Engineer: A glutamate near the target's C-terminus is ringed by tyrosine, arginine and tryptophan from our nanobody. The target is a bacterial four-helix bundle copper-binding protein.

Target sequence: MDHLQEMLRNQPHQPSAMAAIQRCIEACNDCAQACTSCADACLSEKDPGKLIYCIRLDLDCADLCAATGRIISRLTKPNRALTEGVLEACIIACGACADECREHAEMHAHCRICAEACDACAAACQSLLEAMQ

Starting nanobody: QVQLVESGGGLVRPGGSLRLSCAASGSVSSFFSQGWYRQAPGKQRELVARILRDGATEYADSVKGRFTISRDNAKNAVYLQMNSLKPEDTAVYYCNAWRFSGSLEKYWGQGTQVTVSS

Co-folded model of the target and the binder:
Amino acid sequence: MDHLQEMLRNQPHQPSAMAAIQRCIEACNDCAQACTSCADACLSEKDPGKLIYCIRLDLDCADLCAATGRIISRLTKPNRALTEGVLEACIIACGACADECREHAEMHAHCRICAEACDACAAACQSLLEAMQ
Amino acid sequence: QVQLVESGGGLVRPGGSLRLSCAASGSVSSFFSQGWYRQAPGKQRELVARILRDGATEYADSVKGRFTISRDNAKNAVYLQMNSLKPEDTAVYYCNAWRFSGSLEKYWGQGTQVTVSS
Repeated sequence: MDHLQEMLRNQPHQPSAMAAIQRCIEACNDCAQACTSCADACLSEKDPGKLIYCIRLDLDCADLCAATGRIISRLTKPNRALTEGVLEACIIACGACADECREHAEMHAHCRICAEACDACAAACQSLLEAMQ
Repeated sequence: QVQLVESGGGLVRPGGSLRLSCAASGSVSSFFSQGWYRQAPGKQRELVARILRDGATEYADSVKGRFTISRDNAKNAVYLQMNSLKPEDTAVYYCNAWRFSGSLEKYWGQGTQVTVSS
């Protein structure tokens, strides 16, 4: 059973953008985990020195996605400026991480997988920003 | 700078089809999101269809099964095939693209009118 979907379905307040909120939380959680695993996988490679920037961006993106997912889960009295700012920051982090991971994607599958998760998360954040307009 | 130019709009009877095209020109680089939005009179602009860098697609519920988004990277073009058109599809259709290039960049076309009426 998906606790996120069940929790959102039973919220006292049901914002009109609930579908976009749910998809964004899911994408943020997936991306935070994918970036965390990718950074660790980079450390395990034979020459991690070529992956240092990828690791750094993975760590930044994982933190931003985790924070974003938690903030947008809170439906009461949202601070619109804060929500918009964190979503845009998350898109920036996902974009930078995906671009760097793509430089290594042919050599390292974990980088390809992470780039895909980052692209999906950026798109989910975009969808939520648009639904808030 | 990037410019997005839509074409293919027009007047069509219910049940008909149209194909919209969005060409990107100028300094073109990879977009992480490209899509079609529409705005009917007195309504807010809404997402119709989106295609991501990896080819994944997303559709508004109201158009699923009737509309198809596709992309031709060689031509820097995105298409919206609209089948089984209904009067409620009447709107100005806008092409949109989002890109990260040191900053978050958002591009919109000027819009193309689609009118579905008897």

Numbering runs sequentially along each chain, with no antibody scheme. What holds the pair together?

Analyst: All structures and binding outcomes here are computed, not measured. That glutamate is the target's E130, which hydrogen-bonds to the binder's Y37, forms a salt bridge with its R50 and lies against its W98. CDR3 also covers the target's hydrophobic I91 and I92, while CDR2 reaches its charged D99 and R102. Each design is compared with the reference, the best so far.

Engineer: What does D54G do in CDR2? The aspartate only grazes the target's E116.

Analyst: It outperforms the start in silico and becomes the reference. The G54 backbone hydrogen-bonds to the target's D119, and the binder's L52 now packs there too, though its E58 loses a salt bridge to the target's R23. Removing a negative charge probably lets the loop approach this acidic patch.

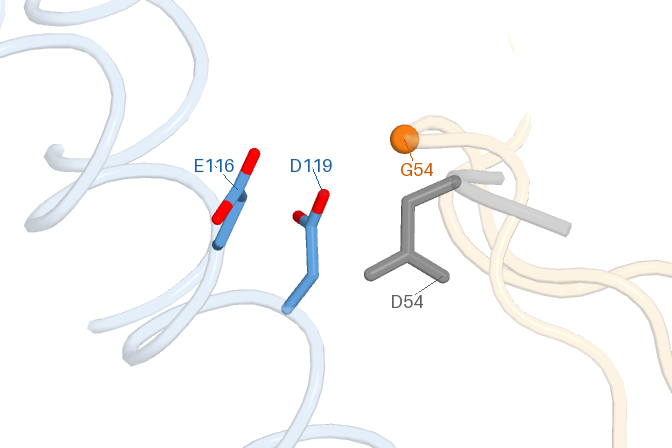
D54G beside the target's E116 and D119, with the old side chain gray, the new one orange and target residues blue. These views use one predicted model apiece and draw its polar contacts as dashes; a bond that most other predictions lack is treated as absent in the text.

Engineer: And F100V/L104W in CDR3? F100 rests on the target's I92, and L104 on its E88 and I91.

Analyst: That brings a large predicted loss, with no reliable binding pose. Tryptophan may be too bulky at 104, but the mutations cannot be separated here.

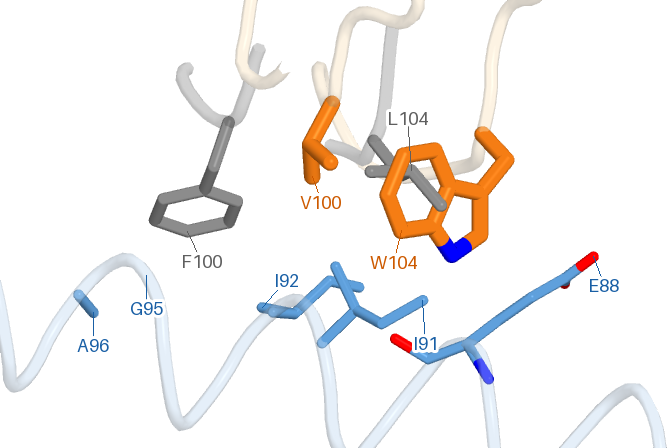
F100V/L104W near the target's E88, I91, I92, G95 and A96.

Engineer: Take R53V/N96L/L104V/K106T. On the target, R53 pairs with D99 and lies against R102, N96 brushes Q126, L104 covers E88 and I91, and K106 pairs with E88.

Analyst: It underperforms badly in silico, and its placement is uncertain. Valine and threonine cannot make the old salt bridges, a plausible cost, though any of the mutations could contribute.

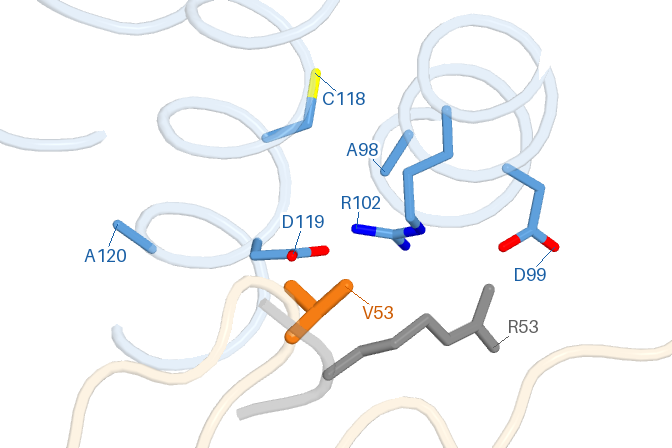
R53V laid onto the earlier design's pose, near the target's D99, R102 and D119.

Engineer: How about F100M/L104S, replacing the side chains on the target's I92 and its E88 and I91?

Analyst: The predicted loss is again large, and no dependable pose emerges. Small, polar serine may leave I91 uncovered, but methionine could share the blame.

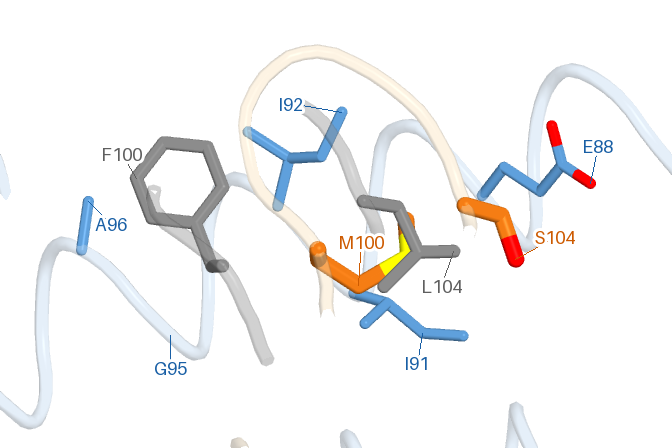
F100M/L104S near the target's E88, I91 and I92.

Engineer: In CDR1, F32 sits against the target's I91 and A122. What happens with F32W?

Analyst: The prediction is essentially unchanged, so the reference stays. Tryptophan keeps those contacts and extends to the target's A123 and Q126. There seems to be room for the larger ring, but no reward for it.

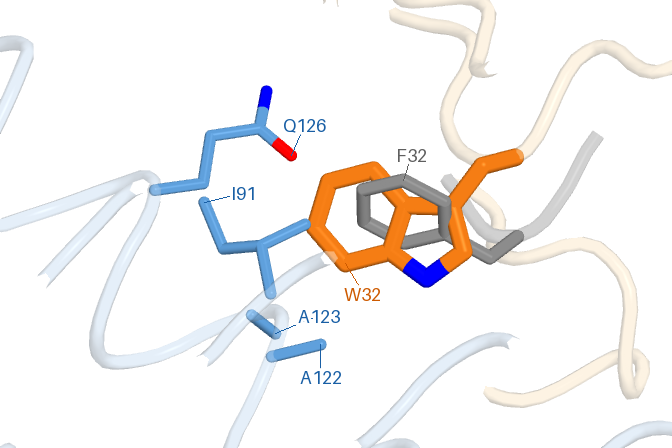
F32W with the target's I91, A122, A123 and Q126.

Engineer: What about N96Q? The asparagine hardly reaches the target's Q126.

Analyst: It underperforms in silico, even though the longer amide hydrogen-bonds to the target's Q126 and E130. The contacts don't explain this. Perhaps the new bonds fail to repay the cost of stripping water from polar groups.

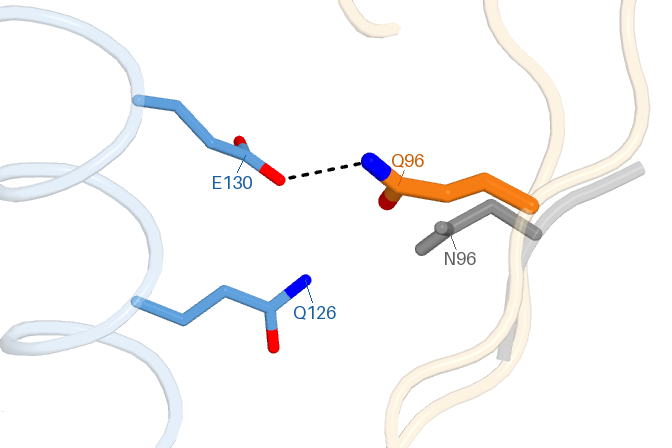
N96Q with the target's Q126 and E130.

Engineer: Consider R53K. The arginine forms a salt bridge with the target's D99 and packs against its like-charged R102.

Analyst: The result is a large predicted gain, making this the reference. Lysine has the same contacts, so they don't account for the difference. Its compact charged tip may serve D99 while sitting more comfortably beside R102.

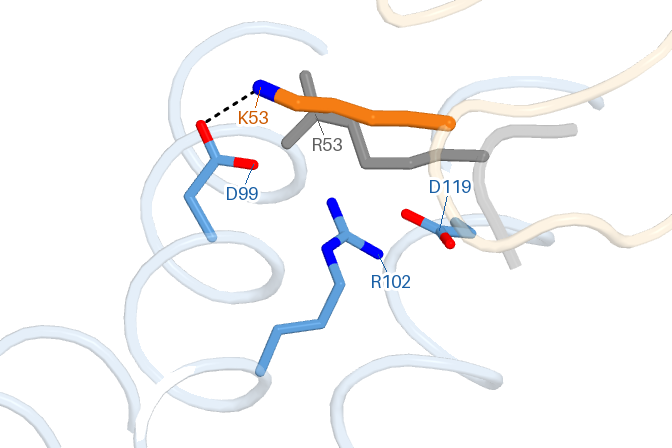
R53K among the target's D99, R102 and D119.

Engineer: And S33T/Q34M? S33 hydrogen-bonds to the target's Q126, while Q34 has no lasting contact with the target.

Analyst: The pair outperforms the reference in silico and is carried forward. T33 keeps the hydrogen bond and adds packing on the target's A123 and Q126, plausibly through its extra methyl group. M34 makes no stable contact either, but could act within the nanobody, so neither gets sole credit.

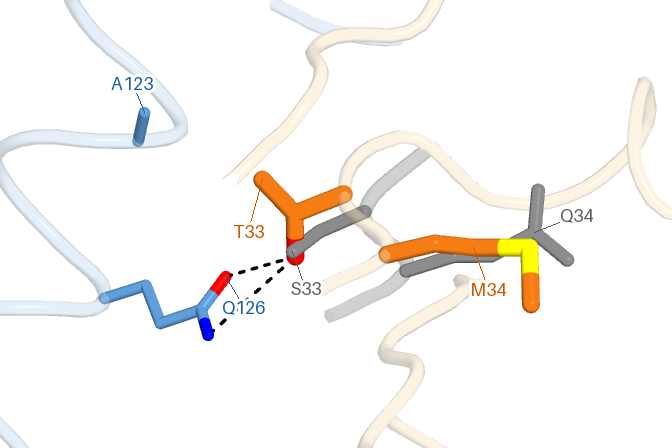
S33T/Q34M near the target's A123 and Q126.

Engineer: What does F100V do alone, where phenylalanine leans on the target's I92?

Analyst: It comes out about level in the prediction and is not kept. Valine still touches I92, and the binder's R50 gains a hydrogen bond to the target's A123 backbone. The ring looks dispensable. That casts suspicion on L104W in the earlier pairing, although the reference has since changed.

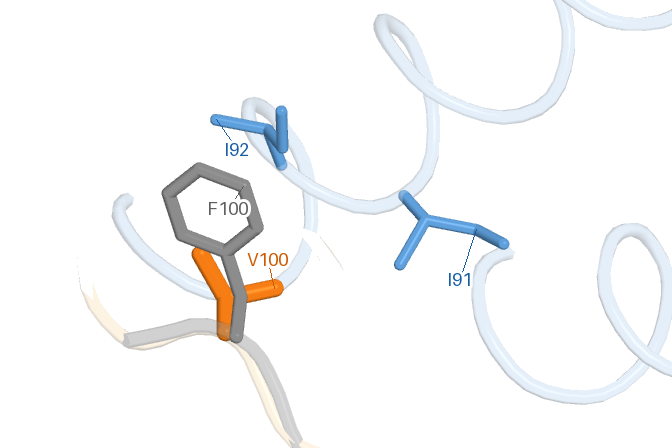
F100V beside the target's I91 and I92.

Engineer: How does F32I/S103G fare? F32 packs on the target's I91 and A122, and S103 has no regular partner there.

Analyst: It gives a predicted loss. I32 only skims those residues and G103 has no steady contact, though the binder's K106 regains its salt bridge with the target's E88. Thinner packing or a more flexible CDR3 could be the cost in this setting.

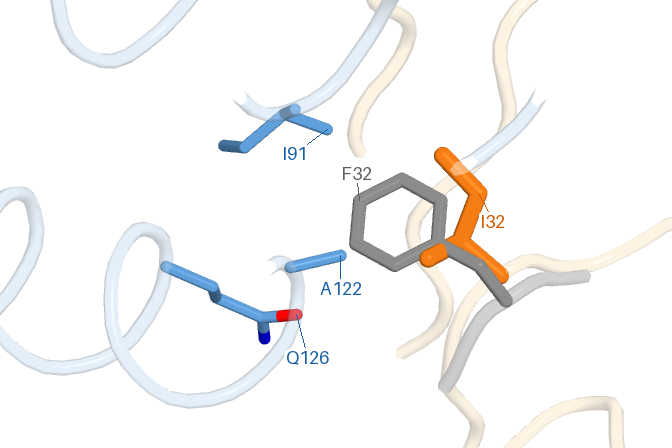
F32I near the target's I91, A122 and Q126.

Engineer: And G54S/L104I? The G54 backbone bonds to the target's D119, and L104 lies on its E88 and I91.

Analyst: This design underperforms in silico. S54 keeps the backbone bond and also packs on D119, while I104 touches what leucine did, so the contacts offer no clear cause. The loop may prefer glycine's backbone freedom, but that mutation isn't isolated.

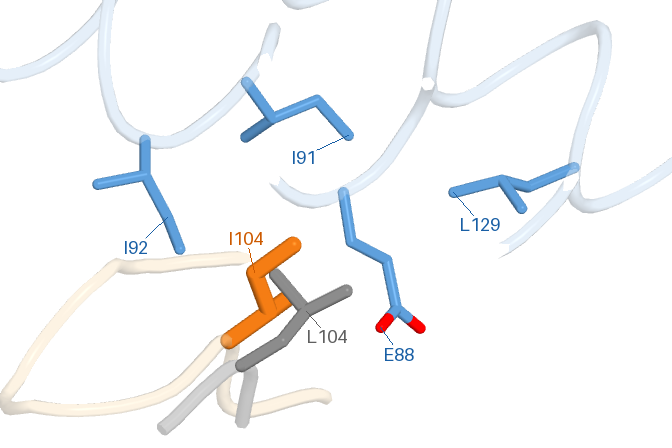
L104I with the target's E88, I91, I92 and L129.

Engineer: Take L52I/K53G/W98I/F100M. On the target, L52 touches D119 and A123, K53 meets D99 and R102, W98 spans Q126, L129 and E130, and F100 covers I92.

Analyst: A large predicted loss follows, without a trustworthy pose. Giving up both lysine's charge and tryptophan's broad ring probably weakens separate parts of the interface at once, though no single cause can be assigned.

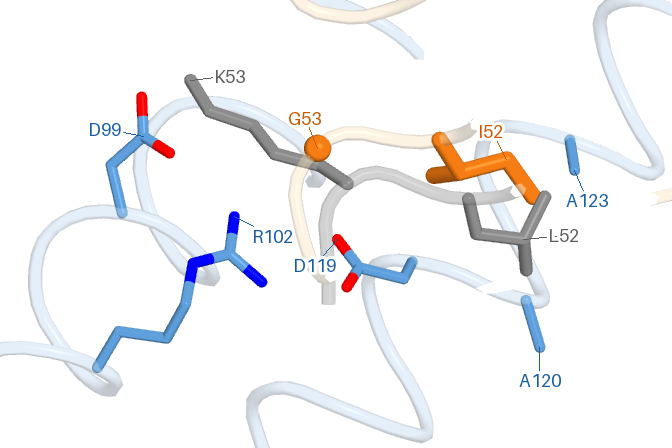
L52I/K53G near the target's D99, R102, D119, A120 and A123.

Engineer: What of F32I/F100V/S103G/L104I? On the target, F32 contacts I91 and A122, F100 contacts I92, L104 contacts E88 and I91, and S103 has no steady partner.

Analyst: Together they outperform the reference in silico and replace it, although each appeared earlier in a level or losing design. V100 and I104 preserve the old contacts, I32 barely reaches its partners, and G103 has none. R50 bonds to the target's A123 backbone, but it also did with F100V alone, so the contacts leave the gain unexplained. The reshaped side chains may fit around I91 and I92 better as a set.

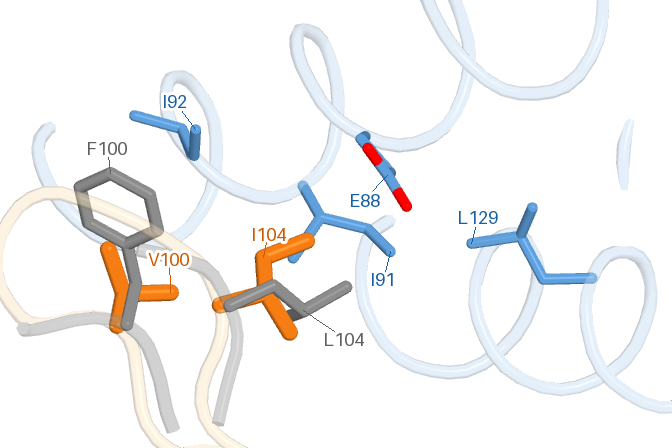
F100V/L104I by the target's E88, I91, I92 and L129.

Engineer: What follows from K53Y, where lysine pairs with the target's D99 and lies along its R102?

Analyst: The model shows a predicted loss. Tyrosine packs on R102 but forfeits the salt bridge. The binder's R50 and G54 lose their bonds to the target's A123 and D119, and its W98 leaves E130. Extra packing by L52 and V100 apparently cannot compensate, suggesting that the charge helps position the binder.

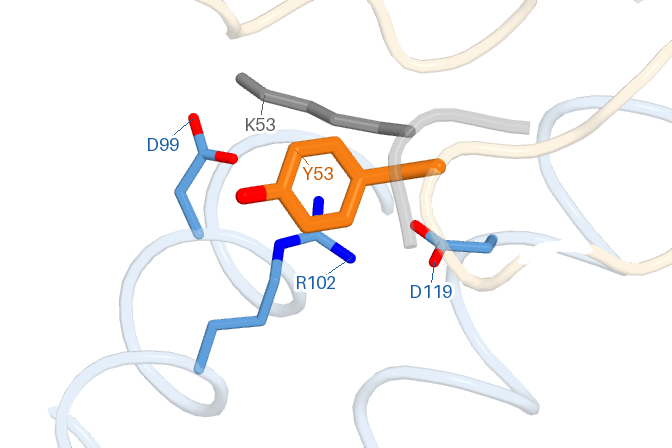
K53Y near the target's D99, R102 and D119.

Engineer: And K53R/G54N/V100F/I104L? On the target, K53 meets D99 and R102, G54 bonds to D119, V100 touches I92, and I104 touches E88 and I91.

Analyst: It underperforms by a wide margin in silico. R53 adds a salt bridge to the target's D119, but N54 loses its hold there, as does L52, and R50 loses its bond to A123. F100 spreads onto the target's G95 and A96, while L104 keeps only I91 and K106 pairs with E88. The loss fits the earlier preference for lysine and glycine in CDR2, without isolating either.

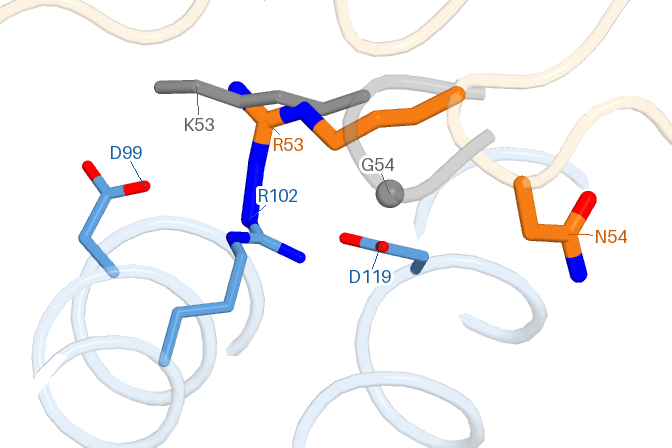
K53R/G54N beside the target's D99, R102 and D119.

Engineer: Which design is best overall?

Analyst: The one carrying F32I/S33T/Q34M/R53K/D54G/F100V/S103G/L104I, with a confidently modelled interface and a large predicted gain over the start.

Final nanobody: QVQLVESGGGLVRPGGSLRLSCAASGSVSSFITMGWYRQAPGKQRELVARILKGGATEYADSVKGRFTISRDNAKNAVYLQMNSLKPEDTAVYYCNAWRVSGGIEKYWGQGTQVTVSS

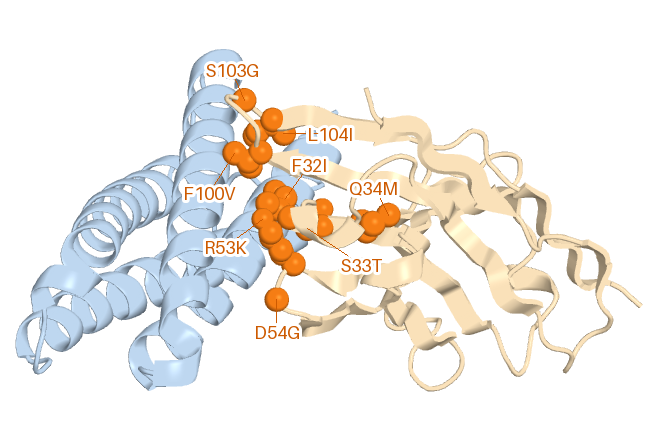
The whole final complex, with the target pale blue, the binder pale orange and side chains that differ from the start as orange spheres.

Engineer: So what does this target want from a binder?

Analyst: The predictions favor lysine at binder position 53, facing the target's D99, and glycine at 54, with its backbone bonded to D119. These are the best-isolated gains. The binder's Y37, R50 and W98 surround the target's E130, while its L52 and T33 cover A123, with T33 also bonding to Q126. Y37 and R50 are never varied, so their importance is inferred from contacts.

Over the target's I91 and I92, the predictions favor branched hydrophobic side chains at 100 and 104, as a set with I32 and G103. They disfavor aspartate at 54, arginine or tyrosine at 53, and glutamine at 96. Tryptophan, serine and valine at 104 appear only in designs without a reliable pose, so they warrant caution. Extra contacts alone do not assure a predicted gain.